# Design review: a nanobody against a Hyphomonadaceae cupin

Target, a cupin type-2 domain-containing protein from Hyphomonadaceae: MTTILQSEVFMNSPVEEATDLGGGIRRTLLGYDDKILMAKVWFEAEAVGAVHTHPHSQVTYVVSGQFAAEVGGQTQLLGEGGCFFVPSMAPHGVVCVEPGILIDVFSPAREDFLAVEE

Starting nanobody: QVQLVESGGGVVQPGRSLRLSCAASGSKSVKLTIGWYRQAPGKQRELVASIPILEQEINYADSVKGRFTISRDNSKNTMYLQMNSLKPEDTAVYYCYADVLYNNELGYDERDDYWGQGTQVTVSS

The site lies mostly on β-strands. It combines nonpolar target residues, including Val48, Leu77, Val94, Val95 and the loop residue Val51, with the acidic Glu46, Glu70 and Glu98. The starting nanobody, which is the first working design, reaches it with all three CDRs and framework residue Asn74. Every structure and outcome described here comes from computational prediction, and none has been measured.

## The Leu77 strand and the Val51 patch

The first design, p.Asp109Leu in CDR3, is strongly disfavored by the calculation. Binder Asp109 hydrogen-bonds to the backbone of target Leu77, which a leucine side chain cannot do. Losing that bond is a likely cause, although the variant has no reliable pose to inspect.

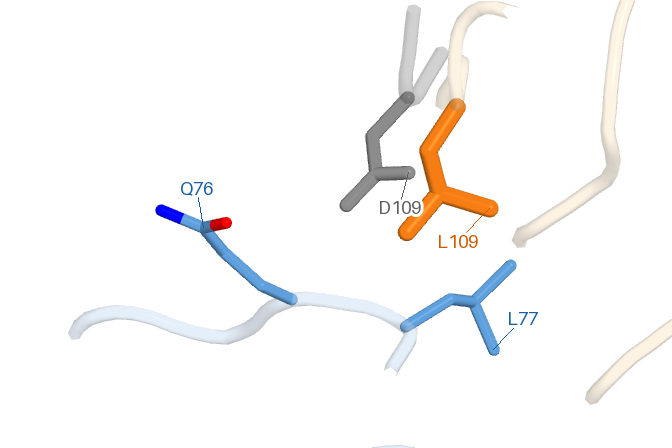
The p.Asp109Leu edit overlaid on the earlier pose, with the old side chain gray, the new one orange, and target Gln76 and Leu77 blue. The close-ups each come from a single predicted structure, whose polar contacts are dashed; only those that persist from model to model count as bonds in the text.

Combining p.Ser29Asn in CDR1, p.Leu54Gly in CDR2, and p.Tyr102His and p.Asp109Asn in CDR3 is predicted to be deleterious. Binder Leu54 makes a backbone-to-backbone hydrogen bond with target Val51 and rests against Glu70, Gly93, Val94 and Val95. Glycine removes the side chain and probably loosens the loop, but the pose is uncertain and any of the four edits could contribute.

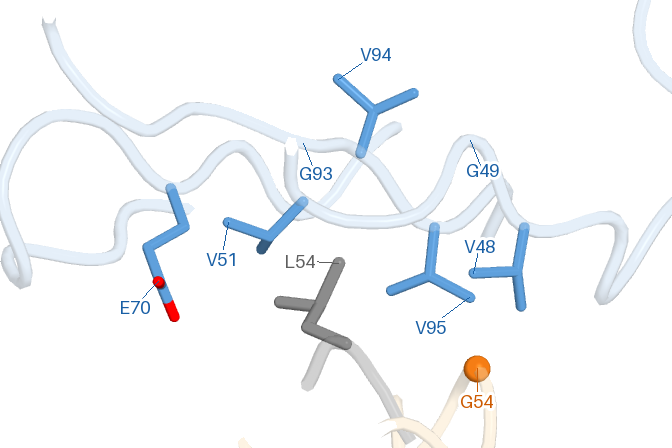
The p.Leu54Gly edit overlaid on the earlier pose, with target Val51, Glu70 and Gly93 to Val95.

On its own, p.Leu54Phe is disfavored. The nanobody can no longer be placed with confidence, even though the residue stays hydrophobic. A rigid ring may fit poorly where leucine lies against the target strand.

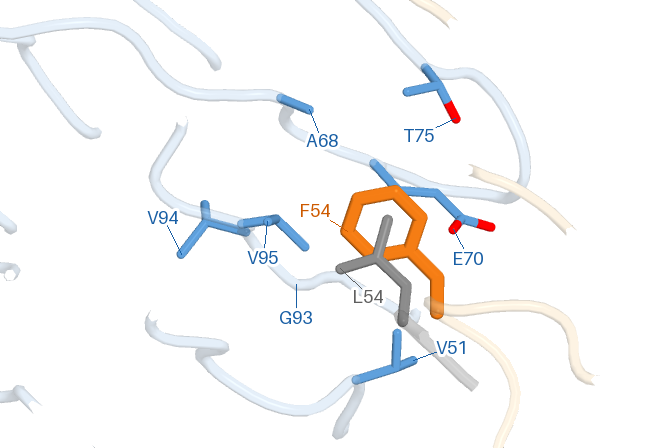
The p.Leu54Phe edit among target Val51, Ala68, Glu70 and Val95.

The calculation strongly disfavors a design carrying p.Ser29Phe, p.Leu54Tyr, p.Gln56Trp and p.Asp109Thr. In the working design, Ser29 has no steady partner and CDR2 residue Gln56 only grazes target Val48 and Ala50. Three new aromatic side chains could crowd the interface, and threonine may miss the bond to target Leu77, but no dependable pose distinguishes these possibilities.

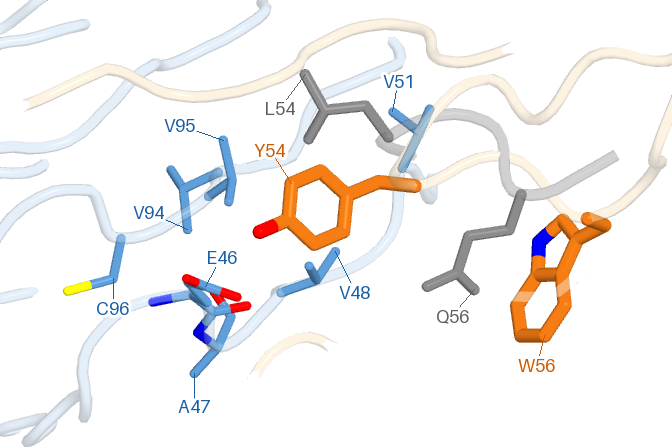
The p.Leu54Tyr and p.Gln56Trp edits overlaid on the earlier pose, near target Glu46, Val48, Val51 and Val95.

## The target glutamates and binder position 54

Together, p.Lys28Thr, p.Glu55Gly, p.Gln56Arg and p.Asn103Asp are predicted to be highly deleterious. Threonine cannot keep the salt bridge from CDR1 residue Lys28 to target Glu98, and glycine may make CDR2 too flexible beside Leu54. Both explanations are tentative, because the edits come together and yield no clear binding mode.

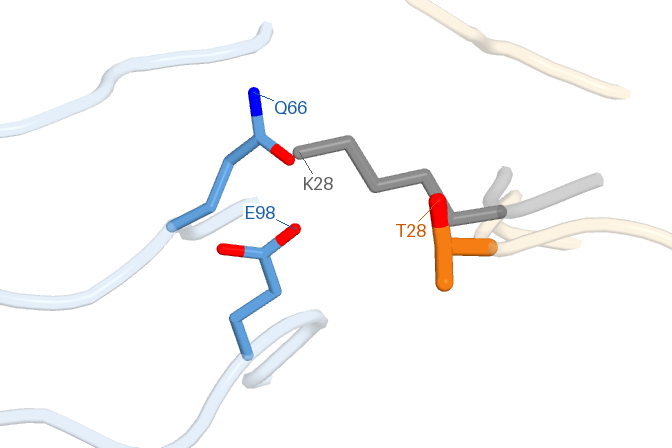
The p.Lys28Thr edit with target Gln66 and Glu98.

The single edit p.Leu54Asn is strongly disfavored. Asparagine is close to leucine in size but would put a polar amide against the target's valines, and the model finds no convincing placement. This suggests that nonpolar character matters here.

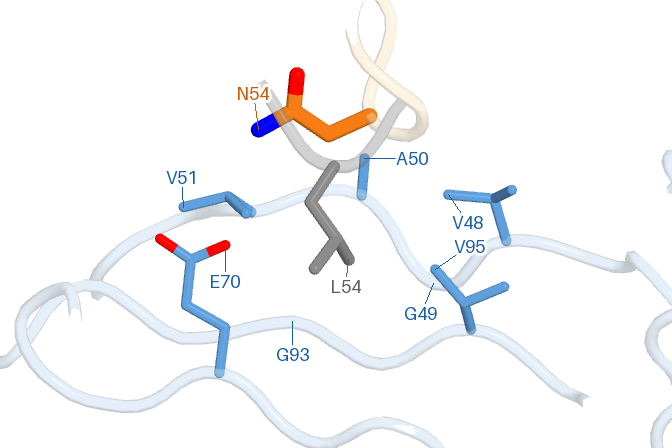
The p.Leu54Asn edit beside target Val48 to Val51, Glu70 and Val95.

With p.Leu54Thr, the predicted effect is again highly deleterious. Threonine is shorter than leucine, polar and branched next to the backbone, so it probably cannot cover target Gly93 to Val95 in the same way. Its own contacts are unresolved.

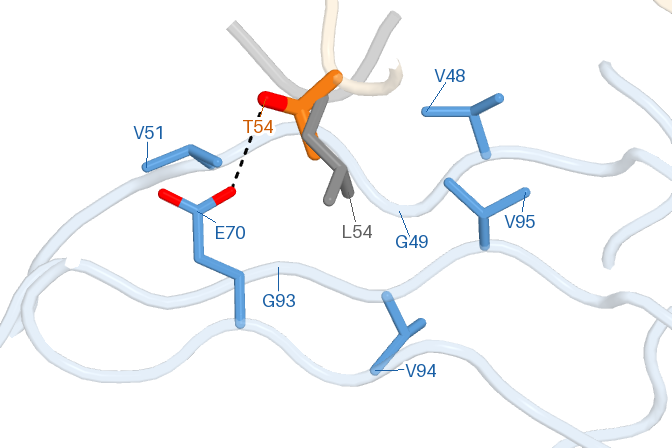
The p.Leu54Thr edit facing target Val51, Glu70 and Gly93 to Val95.

A design with p.Lys28Arg, p.Leu54Met, p.Glu55Ser and p.Asn103Thr is predicted to be neutral and is not kept. Binder Arg28 preserves the salt bridge to target Glu98. Met54 retains leucine's hydrogen bond and packing while also leaning on target Val51 and Ala68, so a flexible nonpolar chain appears acceptable. Binder Ser55 removes a negative charge near target Glu70, and Thr103 stays peripheral. Gains and losses could be cancelling.

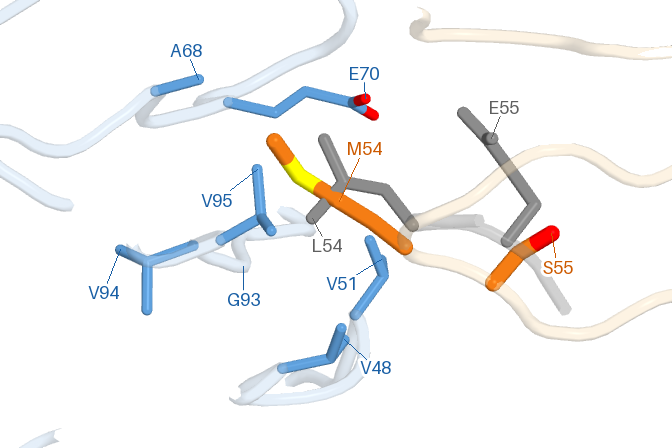
The p.Leu54Met and p.Glu55Ser edits with target Val51, Ala68, Glu70 and Val95.

## The CDR1 and CDR3 edges

In CDR3, p.Asn103Glu leaves the prediction essentially unchanged and is set aside. Both side chains merely brush target Leu77, and the added charge finds no partner.

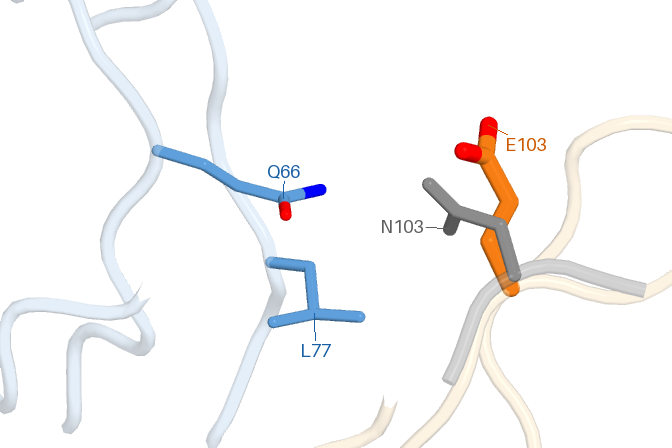
The p.Asn103Glu edit near target Gln66 and Leu77.

The CDR1 edit p.Ser29Ala is also computed to be neutral. Neither residue holds a steady contact with the target. Binder Ile53 gains packing against target Val48, but with no overall advantage the working design keeps serine.

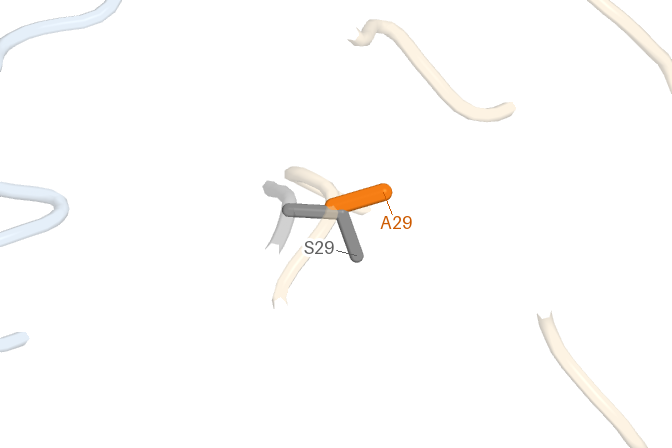
The p.Ser29Ala edit, with no target residue close enough to draw.

The calculation disfavors p.Tyr102Ile. Binder Tyr102 only skims target Leu77, so its contacts do not explain why the pose becomes uncertain. The ring may help hold CDR3 in shape.

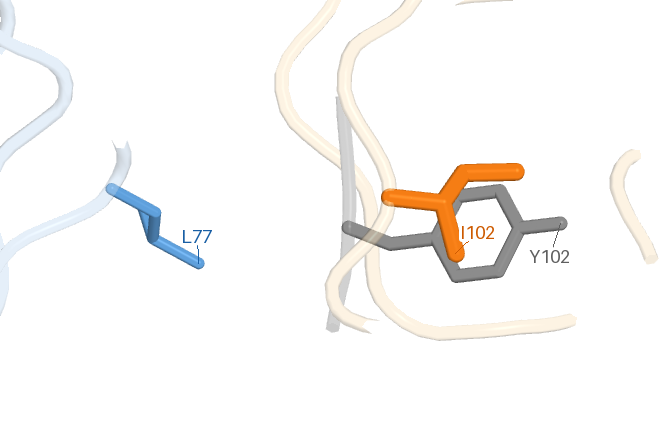
The p.Tyr102Ile edit beside target Leu77.

## The valine-rich face

The combination of p.Val30Ala, p.Pro52Asp, p.Gln56Ile and p.Asp109Asn is predicted to be beneficial and becomes the working design. Binder Ile56 settles onto target Val48 and Ala50, a nonpolar surface that glutamine hardly reaches. Asn109 keeps the hydrogen bond to the target Leu77 backbone and adds packing against Gln76 and Leu77.

In CDR1, Ala30 trades valine's closer fit on target Ala68 and Val97 for glancing contacts. CDR2 position 52 has no steady contact before or after, while binder Glu55 now rests on target Val51. The packing at 56 and 109 is a plausible source of the gain, but no edit is isolated.

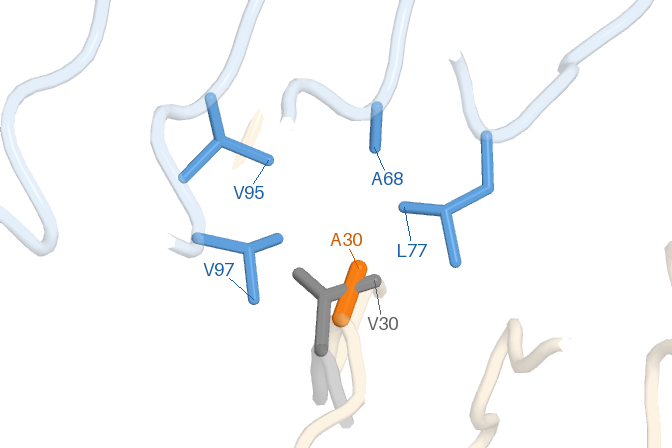
The p.Val30Ala edit with target Ala68, Leu77, Val95 and Val97.

Adding p.Leu32Tyr, p.Ile53Val, p.Leu54Ile and p.Asn109Val is strongly disfavored. All four alter contact residues, including binder Leu32 against target Thr75 and Ile53 against target Val95. Valine at 109 cannot make a side-chain hydrogen bond, and isoleucine at 54 moves the branch point toward the backbone. No trustworthy pose emerges, and the effects cannot be separated.

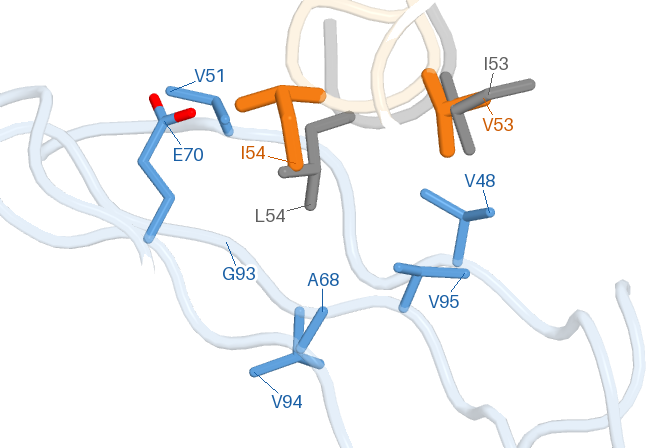
The p.Leu54Ile and p.Ile53Val edits overlaid on the earlier pose, with target Val48, Val51, Glu70 and Val95.

Repeated on the current working design, p.Ser29Ala is predicted to be highly deleterious. Binder Ser29 now lightly touches target Val97, which is too little to explain the loss of a defined pose. Its hydroxyl may support CDR1 now that the neighboring residue is alanine. Whatever the cause, the earlier neutral result does not transfer to this background.

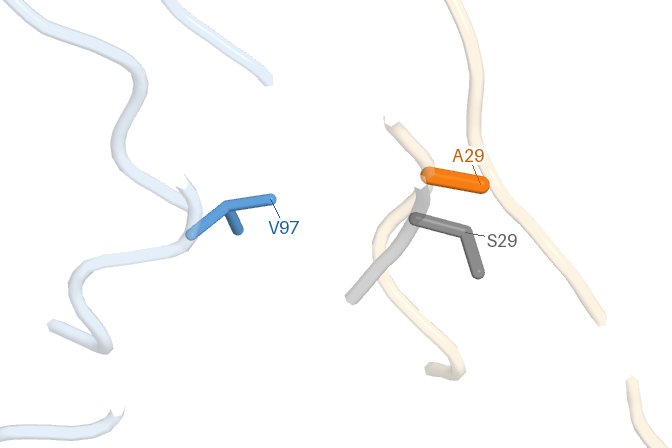
The p.Ser29Ala edit near target Val97.

## Around target Glu70 and Leu77

The CDR2 edit p.Glu55Arg is favored by the calculation and carried forward. Binder Glu55 sits close to the like charge of target Glu70, whereas arginine forms a salt bridge with it and still lies against Val51. The gain belongs to this edit alone, most likely because repulsion becomes attraction.

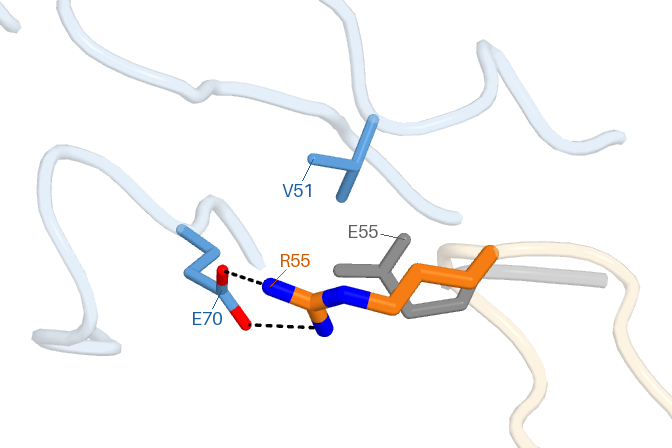
The p.Glu55Arg edit with target Val51 and Glu70.

The design with p.Ala30Tyr, p.Leu54Trp, p.Leu101Asn and p.Tyr102Trp is heavily disfavored. Binder Leu101, in CDR3, lies along target Thr75, Gln76 and Leu77, and asparagine would make that contact polar. Large rings at 30 and 54 may also prevent a close approach. The variant's placement is unreliable, so the cause remains open.

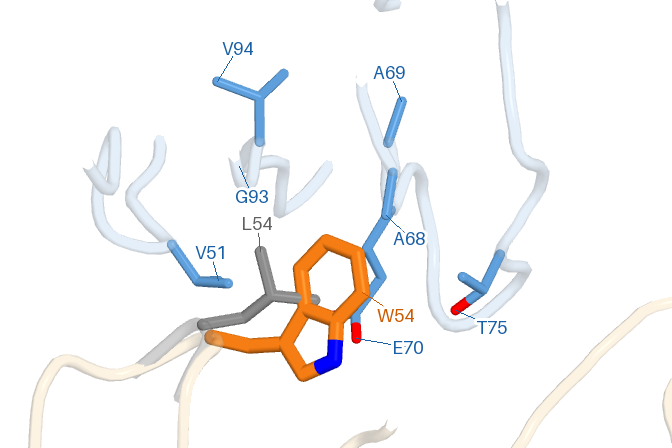
The p.Leu54Trp edit among target Val51, Ala68, Glu70, Thr75 and Val94.

The edit p.Asn103Phe is predicted to be beneficial and joins the working design. Where asparagine just reaches target Gln66 and Leu77, phenylalanine packs against both and against Leu78. Binder Asn109 also gains a hydrogen bond to target Gln76. The ring probably covers surface that the polar residues tried at 103 leave exposed.

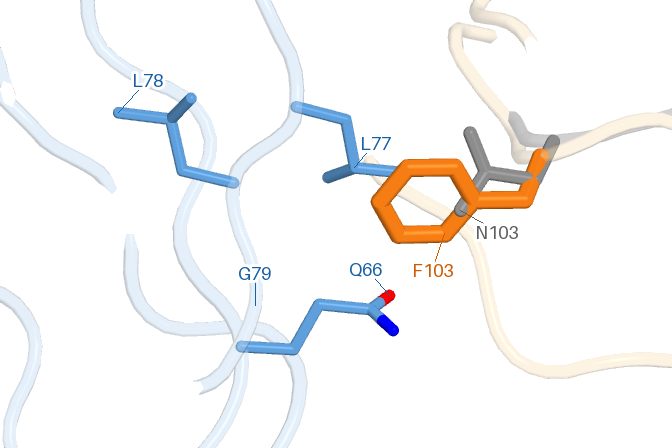
The p.Asn103Phe edit beside target Gln66, Leu77, Leu78 and Gly79.

## The whole interface

The best design overall: QVQLVESGGGVVQPGRSLRLSCAASGSKSAKLTIGWYRQAPGKQRELVASIDILRIEINYADSVKGRFTISRDNSKNTMYLQMNSLKPEDTAVYYCYADVLYFNELGYNERDDYWGQGTQVTVSS

It carries p.Val30Ala, p.Pro52Asp, p.Glu55Arg, p.Gln56Ile, p.Asn103Phe and p.Asp109Asn. The calculation strongly favors it over the starting nanobody and models its interface with confidence.

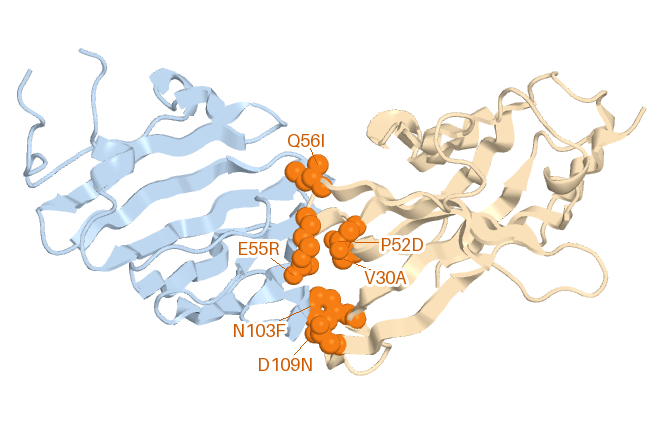
The final complex, with the target pale blue, the binder pale orange and the side chains that differ from the start as orange spheres.

The predictions favor a binder that covers the target's valine-rich face with CDR2 and the Leu77 strand with CDR3. In CDR2, they favor leucine at 54, with its backbone bonded to target Val51, and arginine at 55 opposite Glu70. Methionine at 54 is tolerated in one combination. Isoleucines at 53 and 56 supply nonpolar packing, though neither is tested alone.

In CDR3, the favored arrangement has leucine at 101, tyrosine at 102, phenylalanine at 103 and a hydrogen-bonding side chain such as asparagine at 109. Around these loops, binder Lys28 and Leu32 rest on target Glu98 and Thr75, while framework Arg72 forms a salt bridge with target Glu46 and Asn74 packs against it.

The predictions argue against polar or aromatic residues at 54, aliphatic residues at 109, isoleucine at 102 and a negative charge facing target Glu70. They also favor keeping Ser29, whose tolerance for change depends on the rest of the binder.